Reshaping a minibinder against a four helix bundle protein

Our target is a four helix bundle protein from Candidatus Curtissbacteria, or possibly one domain of it: MIYDVTDLDVYNRALKALNLVYRLEKQIPNSHYRLAIQLTSAAEGIPAHIAEGFAKRRSIKEWRRYLDIAMGSSDETITQARAINVLSDHFVKIDKNLCNQVTSEYKIISKQLNKLKNNWVDYYKKI

Our starting design is a minibinder of 80 residues: SSADIASMSPSELVAYLIRLARRLVRLQELFAKTGSEEVFNAALDVPQELMRAEDAFVEKSGQTFEDDEDFAEFLRRAAQ

The site has three parts. The binder's helix 3 runs past the target's Ile2, Leu8 and Asp9, and also past its Phe54, Arg57 and Trp63. The binder's helices 2 and 4 flank the target's C-terminal stretch, which includes Trp120, Tyr123, Tyr124 and Ile127. All the structures and binding outcomes here are predictions, with no measurements behind them. Each mutant is compared with the parent sequence, meaning the best binder so far.

We begin with F40Y. The binder's Phe40, in helix 3, lies against the target's Arg57, Trp63 and Trp120. When this substitution is applied, predicted binding should stay about the same. The tyrosine hydrogen bonds to the target's Arg57 backbone and touches Arg58 and Ile60, but leaves the tryptophans, while the binder's Glu37 and Asn41 lose their bonds to Arg57. The gains probably just offset the losses, and we keep the parent.

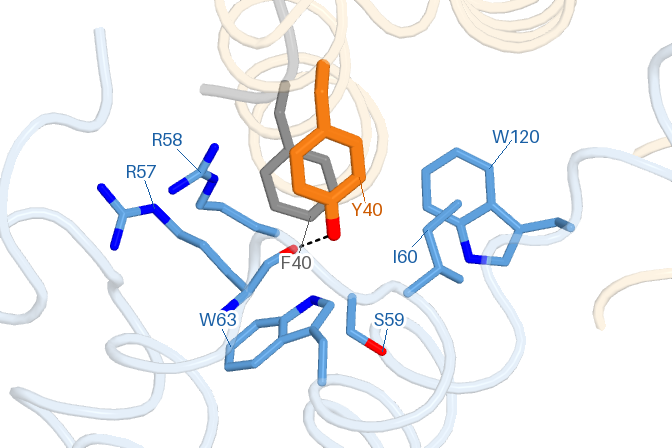
F40Y, with the old side chain in gray, the new one in orange, and target residues including Arg57, Trp63 and Trp120 in blue. Each close-up shows one of several predicted models, with close polar atoms joined by dashes; the description keeps to bonds found in a majority of the models.

Now take Q48L+M51S, both in helix 3. Gln48 touches the target's Leu8 and Asp9 and hydrogen bonds to the Asp9 backbone, while Met51 rests on its Gln112 and Lys115. Given this pair, the mutant is expected to fall short of the parent in binding. The model cannot place it reliably on the target. Leucine has no side-chain hydrogen bond to offer and serine lacks methionine's reach, so either could be responsible.

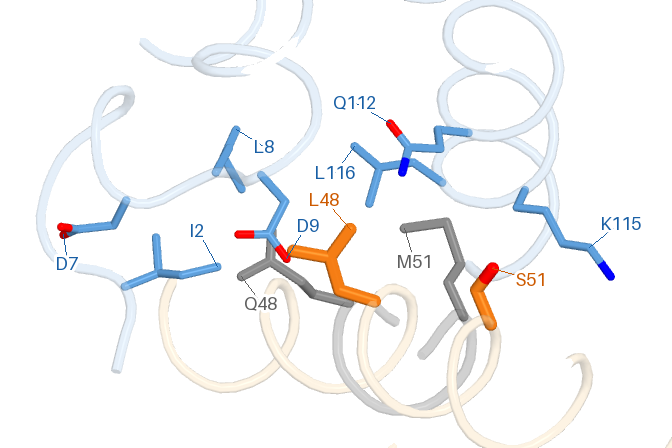
Q48L+M51S, with the target's Leu8, Asp9, Gln112 and Lys115.

In helix 4 we have A72L+R76E. Ala72 sits on the target's Tyr123 and Tyr124, and Arg76 bonds to the Tyr123 backbone and touches Lys126. With both substitutions, the binder is predicted to hold about as tightly. The leucine reaches the target's Ile127 as well, while the glutamate stays by Lys126 without the hydrogen bond. This edge seems accommodating, but neither change is kept.

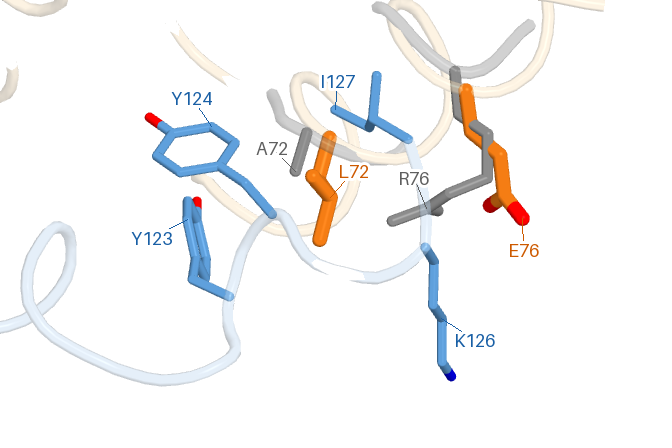
A72L+R76E, with the target's Tyr123, Tyr124, Lys126 and Ile127.

D45E concerns helix 3, where Asp45 touches the target's Ile2. The prediction here is little change in affinity. Glutamate extends to the target's Met1 too, but it carries the same charge, and a little extra contact at a chain end is probably worth little. The parent stands.

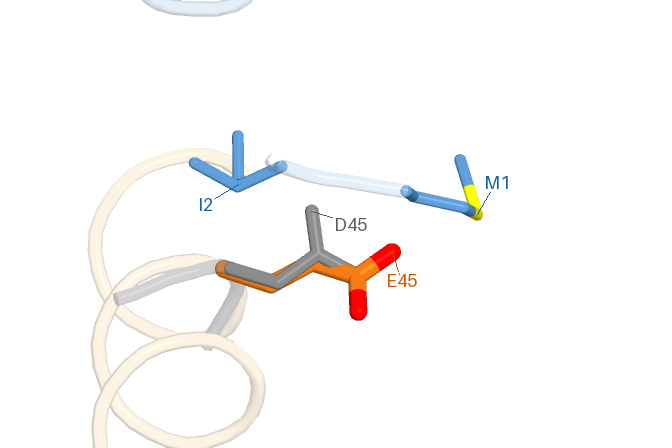
D45E, with the target's Met1 and Ile2.

Next comes F31R, in helix 2, where Phe31 leans on the target's Ile60. In the model, this mutant associates more readily than the parent. Arginine keeps the Ile60 contact, the binder's Gln28 moves from the target's Asn119 and Trp120 to Val121, and the binder's Phe40 meets Arg58. A flexible, polar-tipped chain may suit this loop better than a ring, though the contacts don't settle why. F31R joins the parent sequence.

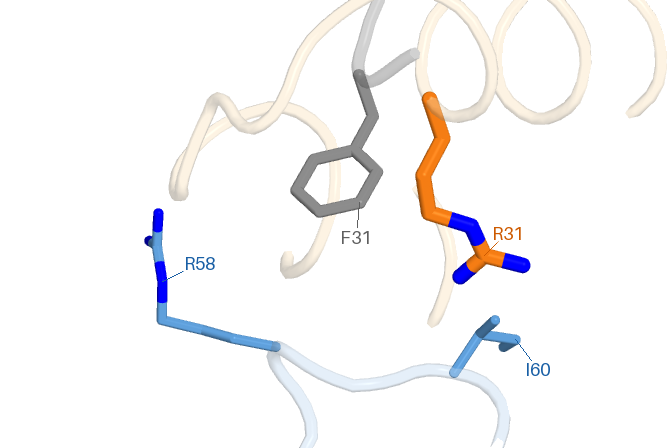
F31R, with the target's Arg58 and Ile60.

E69S alters a helix 4 glutamate that touches the target's Tyr123. Its computed effect on binding is roughly neutral. Serine still meets that tyrosine, which suggests the negative charge is dispensable, and we stay with the parent.

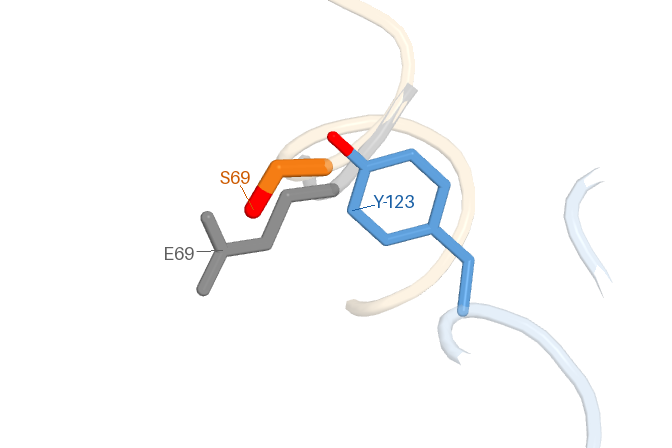
E69S, with the target's Tyr123.

Consider Q48P. In the current parent, Gln48 hydrogen bonds to the backbone of the target's Asp7 and Asp9 and lies against Leu8. When proline goes in, the predicted grip on the target weakens, and no dependable bound arrangement emerges. Proline cannot make those bonds and may distort helix 3. Both mutants lacking this glutamine fare worse, which points to its amide as an anchor.

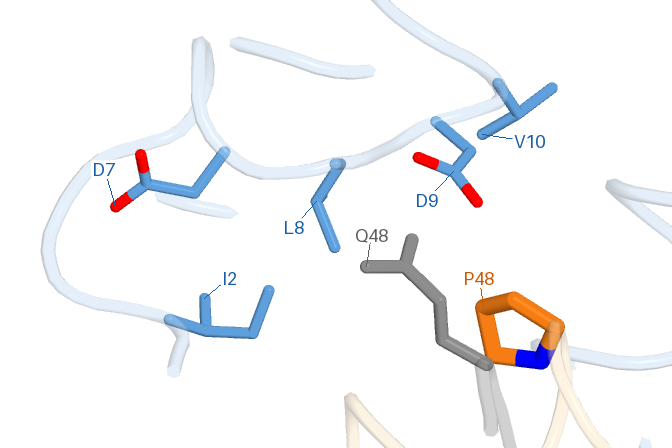
Q48P, with the target's Asp7, Leu8 and Asp9.

Here is R76E on its own. Arg76 bonds to the target's Tyr123 backbone and touches Lys126 and Ile127. Given the charge reversal, the mutant is expected to roughly equal the parent in binding. Glutamate retains only the Lys126 contact. Either the hydrogen bond matters little or an acid near that lysine compensates, and the arginine stays.

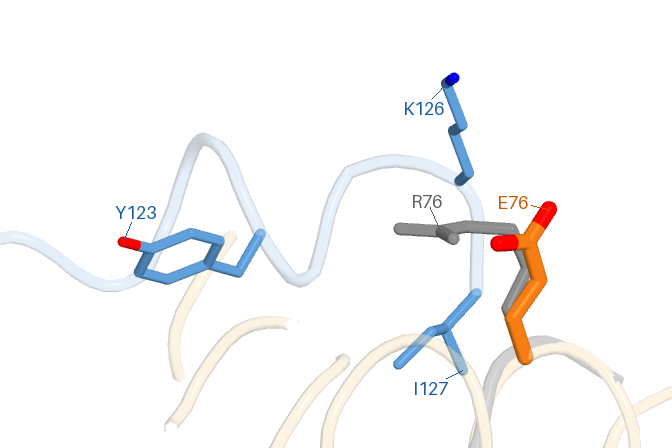
R76E, with the target's Tyr123, Lys126 and Ile127.

V25L lies in helix 2, where Val25 nestles against the target's Val121 and Tyr124. With leucine, the modelled binding is about as tight as before. The same partners remain, while the binder's Leu75 slips off the target's Ile127. Either aliphatic side chain seems adequate, so nothing is carried forward.

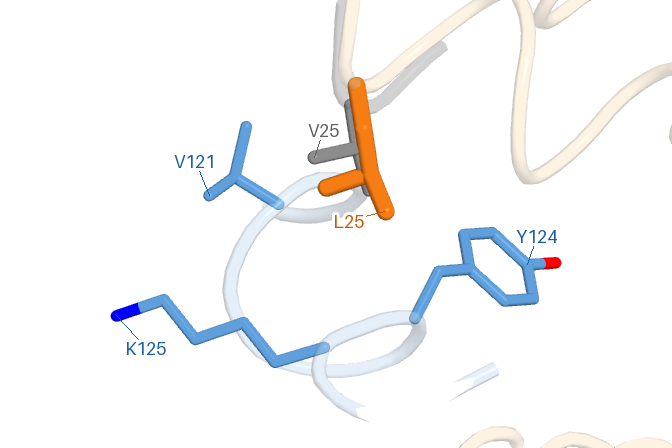
V25L, with the target's Val121 and Tyr124.

E69Y returns us to the glutamate beside the target's Tyr123. The prediction flags a loss of affinity. The new tyrosine finds no lasting contact with the target, and the binder's Arg76 loses its bond to the Tyr123 backbone. Since R76E gives up that bond at little cost, the likelier problem is a ring too bulky for this spot.

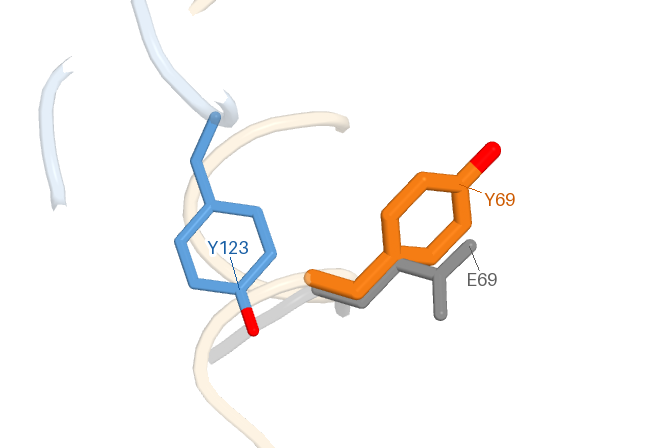
E69Y, with the target's Tyr123.

E69D changes the same glutamate, again next to the target's Tyr123. This mutant is modelled as associating about as readily as the parent. Aspartate preserves the contact, so the position appears to accept modest polar side chains, charged or not. Glu69 remains.

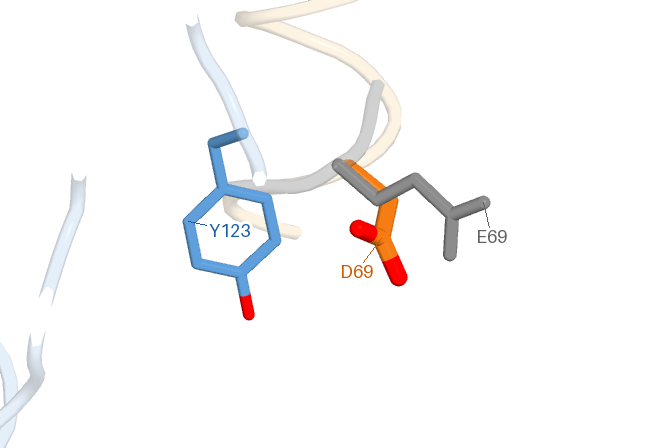
E69D, with the target's Tyr123.

Now we have I18M+R31H, both in helix 2. Ile18 only grazes the target's Ile127, and Arg31 lies on its Ile60. The computed effect on binding is unfavorable. Methionine settles against Ile127 and histidine keeps Ile60, but the binder's Gln28 reverts to the partners it had with Phe31, and its Gly35 and Phe40 let go of the target's Arg58. Histidine may be undoing the benefit of arginine, although we cannot separate the two substitutions.

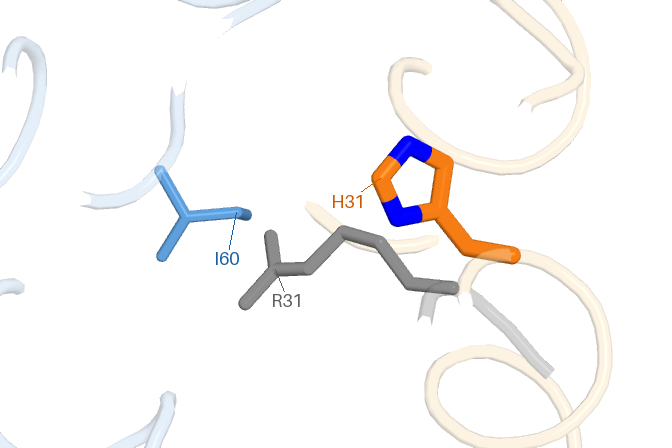
R31H, with the target's Ile60.

L50A trims a helix 3 leucine that just brushes the target's Tyr124. When it is applied, predicted binding should be largely unchanged. The alanine touches the target's Trp120, while the binder's Leu24 and Val25 come away from Tyr124. This looks like an even exchange of packing, and the parent is retained.

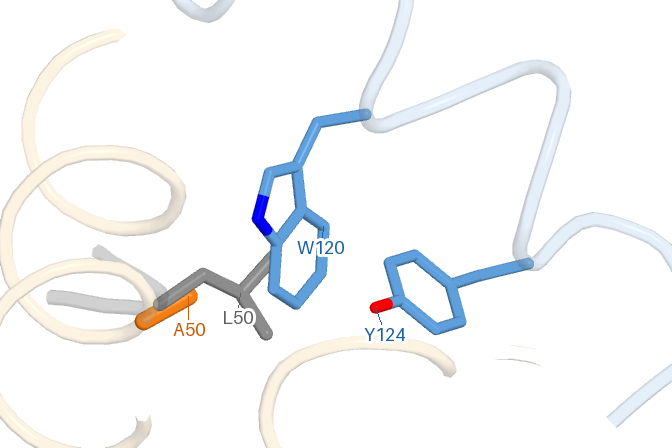
L50A, with the target's Trp120 and Tyr124.

A79W sits near the end of helix 4, where Ala79 is in marginal contact with the target's Ile127. Given tryptophan here, the mutant is expected to bind less well than the parent. Its placement on the target becomes uncertain. The large ring might crowd the target's tail, but we have no contacts to confirm that.

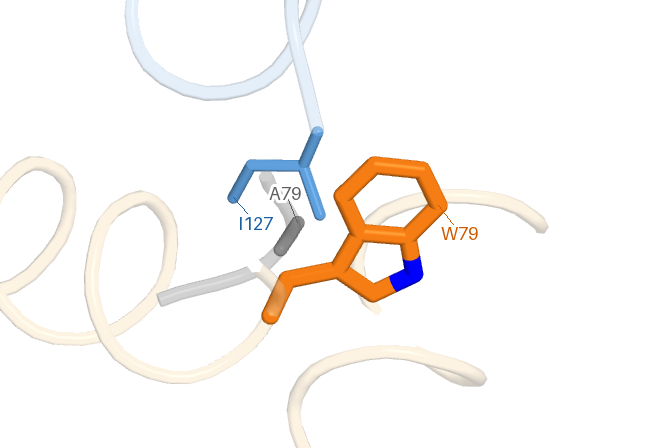
A79W, with the target's Ile127.

R22P replaces a helix 2 arginine that lies along the target's Ile127 and hydrogen bonds to its backbone. With proline, the binder is predicted to bind about as tightly. The new residue has no consistent partner, and the binder's Arg76 also leaves Ile127. Holding the target's last residue apparently adds little. We keep Arg22.

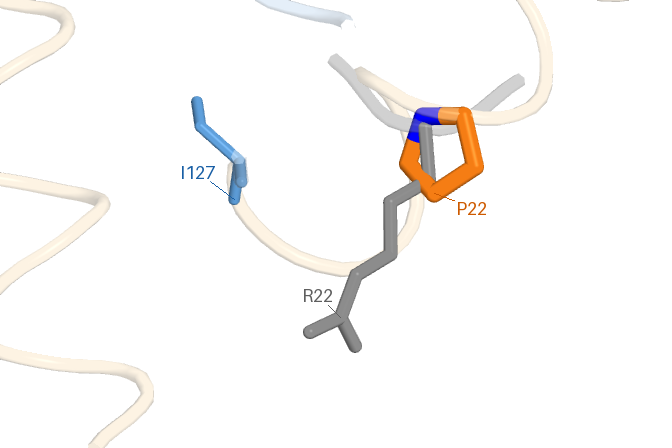
R22P, with the target's Ile127.

P47A falls within helix 3, where Pro47 makes only glancing contact with the target's Leu116. The prediction flags a large gain in affinity. Alanine packs against the target's Trp120, and the binder's Glu37 and Phe40 settle onto Arg57, with Phe40 also reaching Ile60. Similar shifts turn up in neutral mutants, so the contacts alone don't explain the size of the gain. Alanine restores a backbone amide hydrogen and favors a regular helix, which may seat this central helix better. P47A enters the parent sequence.

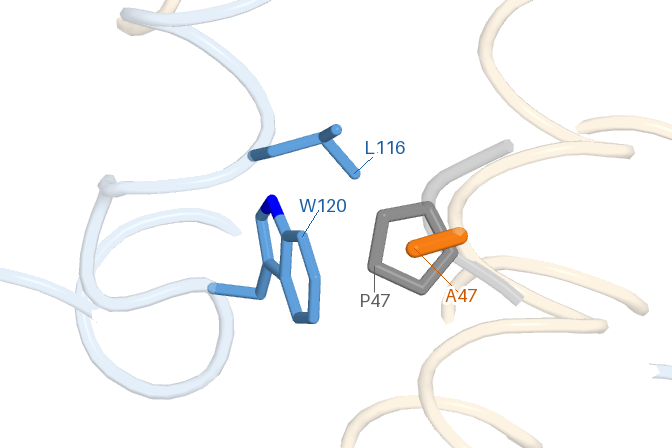
P47A, with the target's Leu116 and Trp120.

Then we have D45S+D68E. Asp45 touches the target's Met1 and Ile2, while Asp68, in helix 4, forms a salt bridge with its Lys115, bonds to Asn118 and touches Tyr123. The modelled mutant associates more readily than the parent. Serine hydrogen bonds to the target's Ile2 backbone. The longer glutamate gives up the salt bridge, lies along the target's Asn118, Trp120, Tyr123 and Tyr124, and hydrogen bonds to Tyr124. Either improved fit could account for the gain, and both substitutions are carried forward.

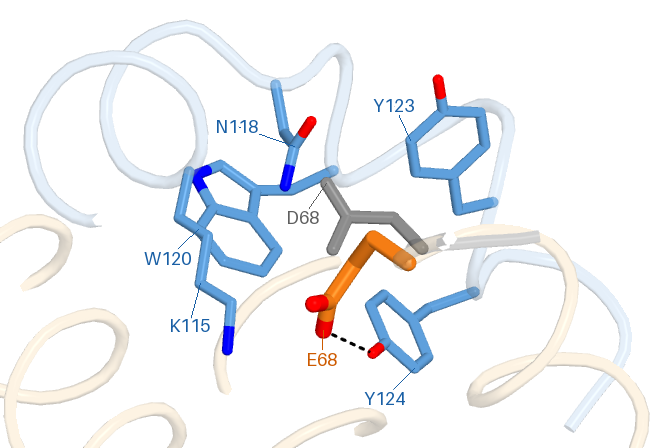
D68E, with the target's Lys115, Asn118, Trp120, Tyr123 and Tyr124.

Take R31Q+S45R. In this parent, Arg31 hydrogen bonds to the backbone of the target's Arg57 and Arg58, and Ser45 touches Met1 and bonds to the Ile2 backbone. The computed effect on binding is strongly unfavorable. Glutamine merely rests on the target's Ile60, and the new arginine lies on Met1 and Ile2, so both positions lose their backbone hydrogen bonds. That probably explains the drop, though we cannot say how it divides between them.

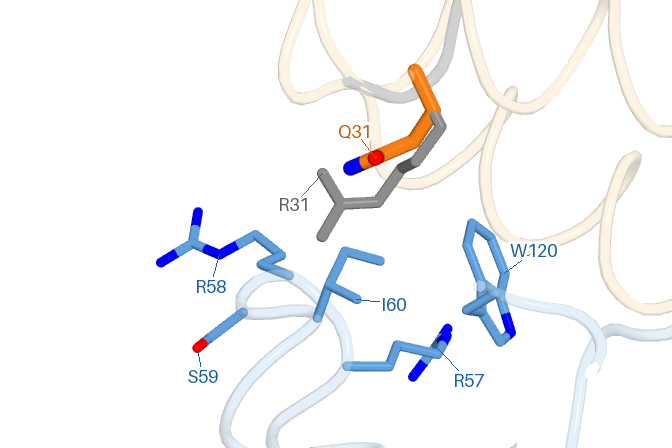
R31Q, with the target's Arg57, Arg58 and Ile60.

The best design overall carries F31R+D45S+P47A+D68E. It is predicted to bind far better than the starting design, with a confidently modelled interface: SSADIASMSPSELVAYLIRLARRLVRLQELRAKTGSEEVFNAALSVAQELMRAEDAFVEKSGQTFEDEEDFAEFLRRAAQ

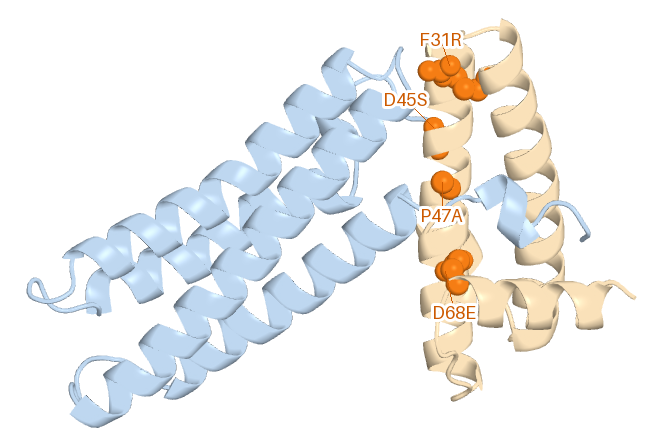
The final complex, with the target in pale blue, the binder in pale orange, and side chains that differ from the start as orange spheres.

So what does this target want? The predictions favor, above all, a binder with a regular helix 3, with a small alanine at 47 facing the target's Trp120. They favor glutamine at 48, bonding to the backbone of the target's Asp7 and Asp9, and arginine at 31, long enough to reach the backbone of its Arg57 and Arg58. As a pair, they favor serine at 45 by the target's N-terminus and glutamate at 68 among its C-terminal aromatic rings.

Around these, the modelled interface rests on an aromatic residue at binder position 40 and an aliphatic one at 25. The binder's Leu44 and Met51 add hydrophobic packing, and its Glu37, Arg52 and Glu54 pair with the target's Arg57, Asp9 and Lys115, though none of these is tested alone. Binder positions 22, 50 and 76 appear forgiving, as does 69 if it stays modest in size. The predictions argue against proline at 47 or 48, tyrosine at 69, tryptophan at 79, and combinations that give up Arg31 or Gln48.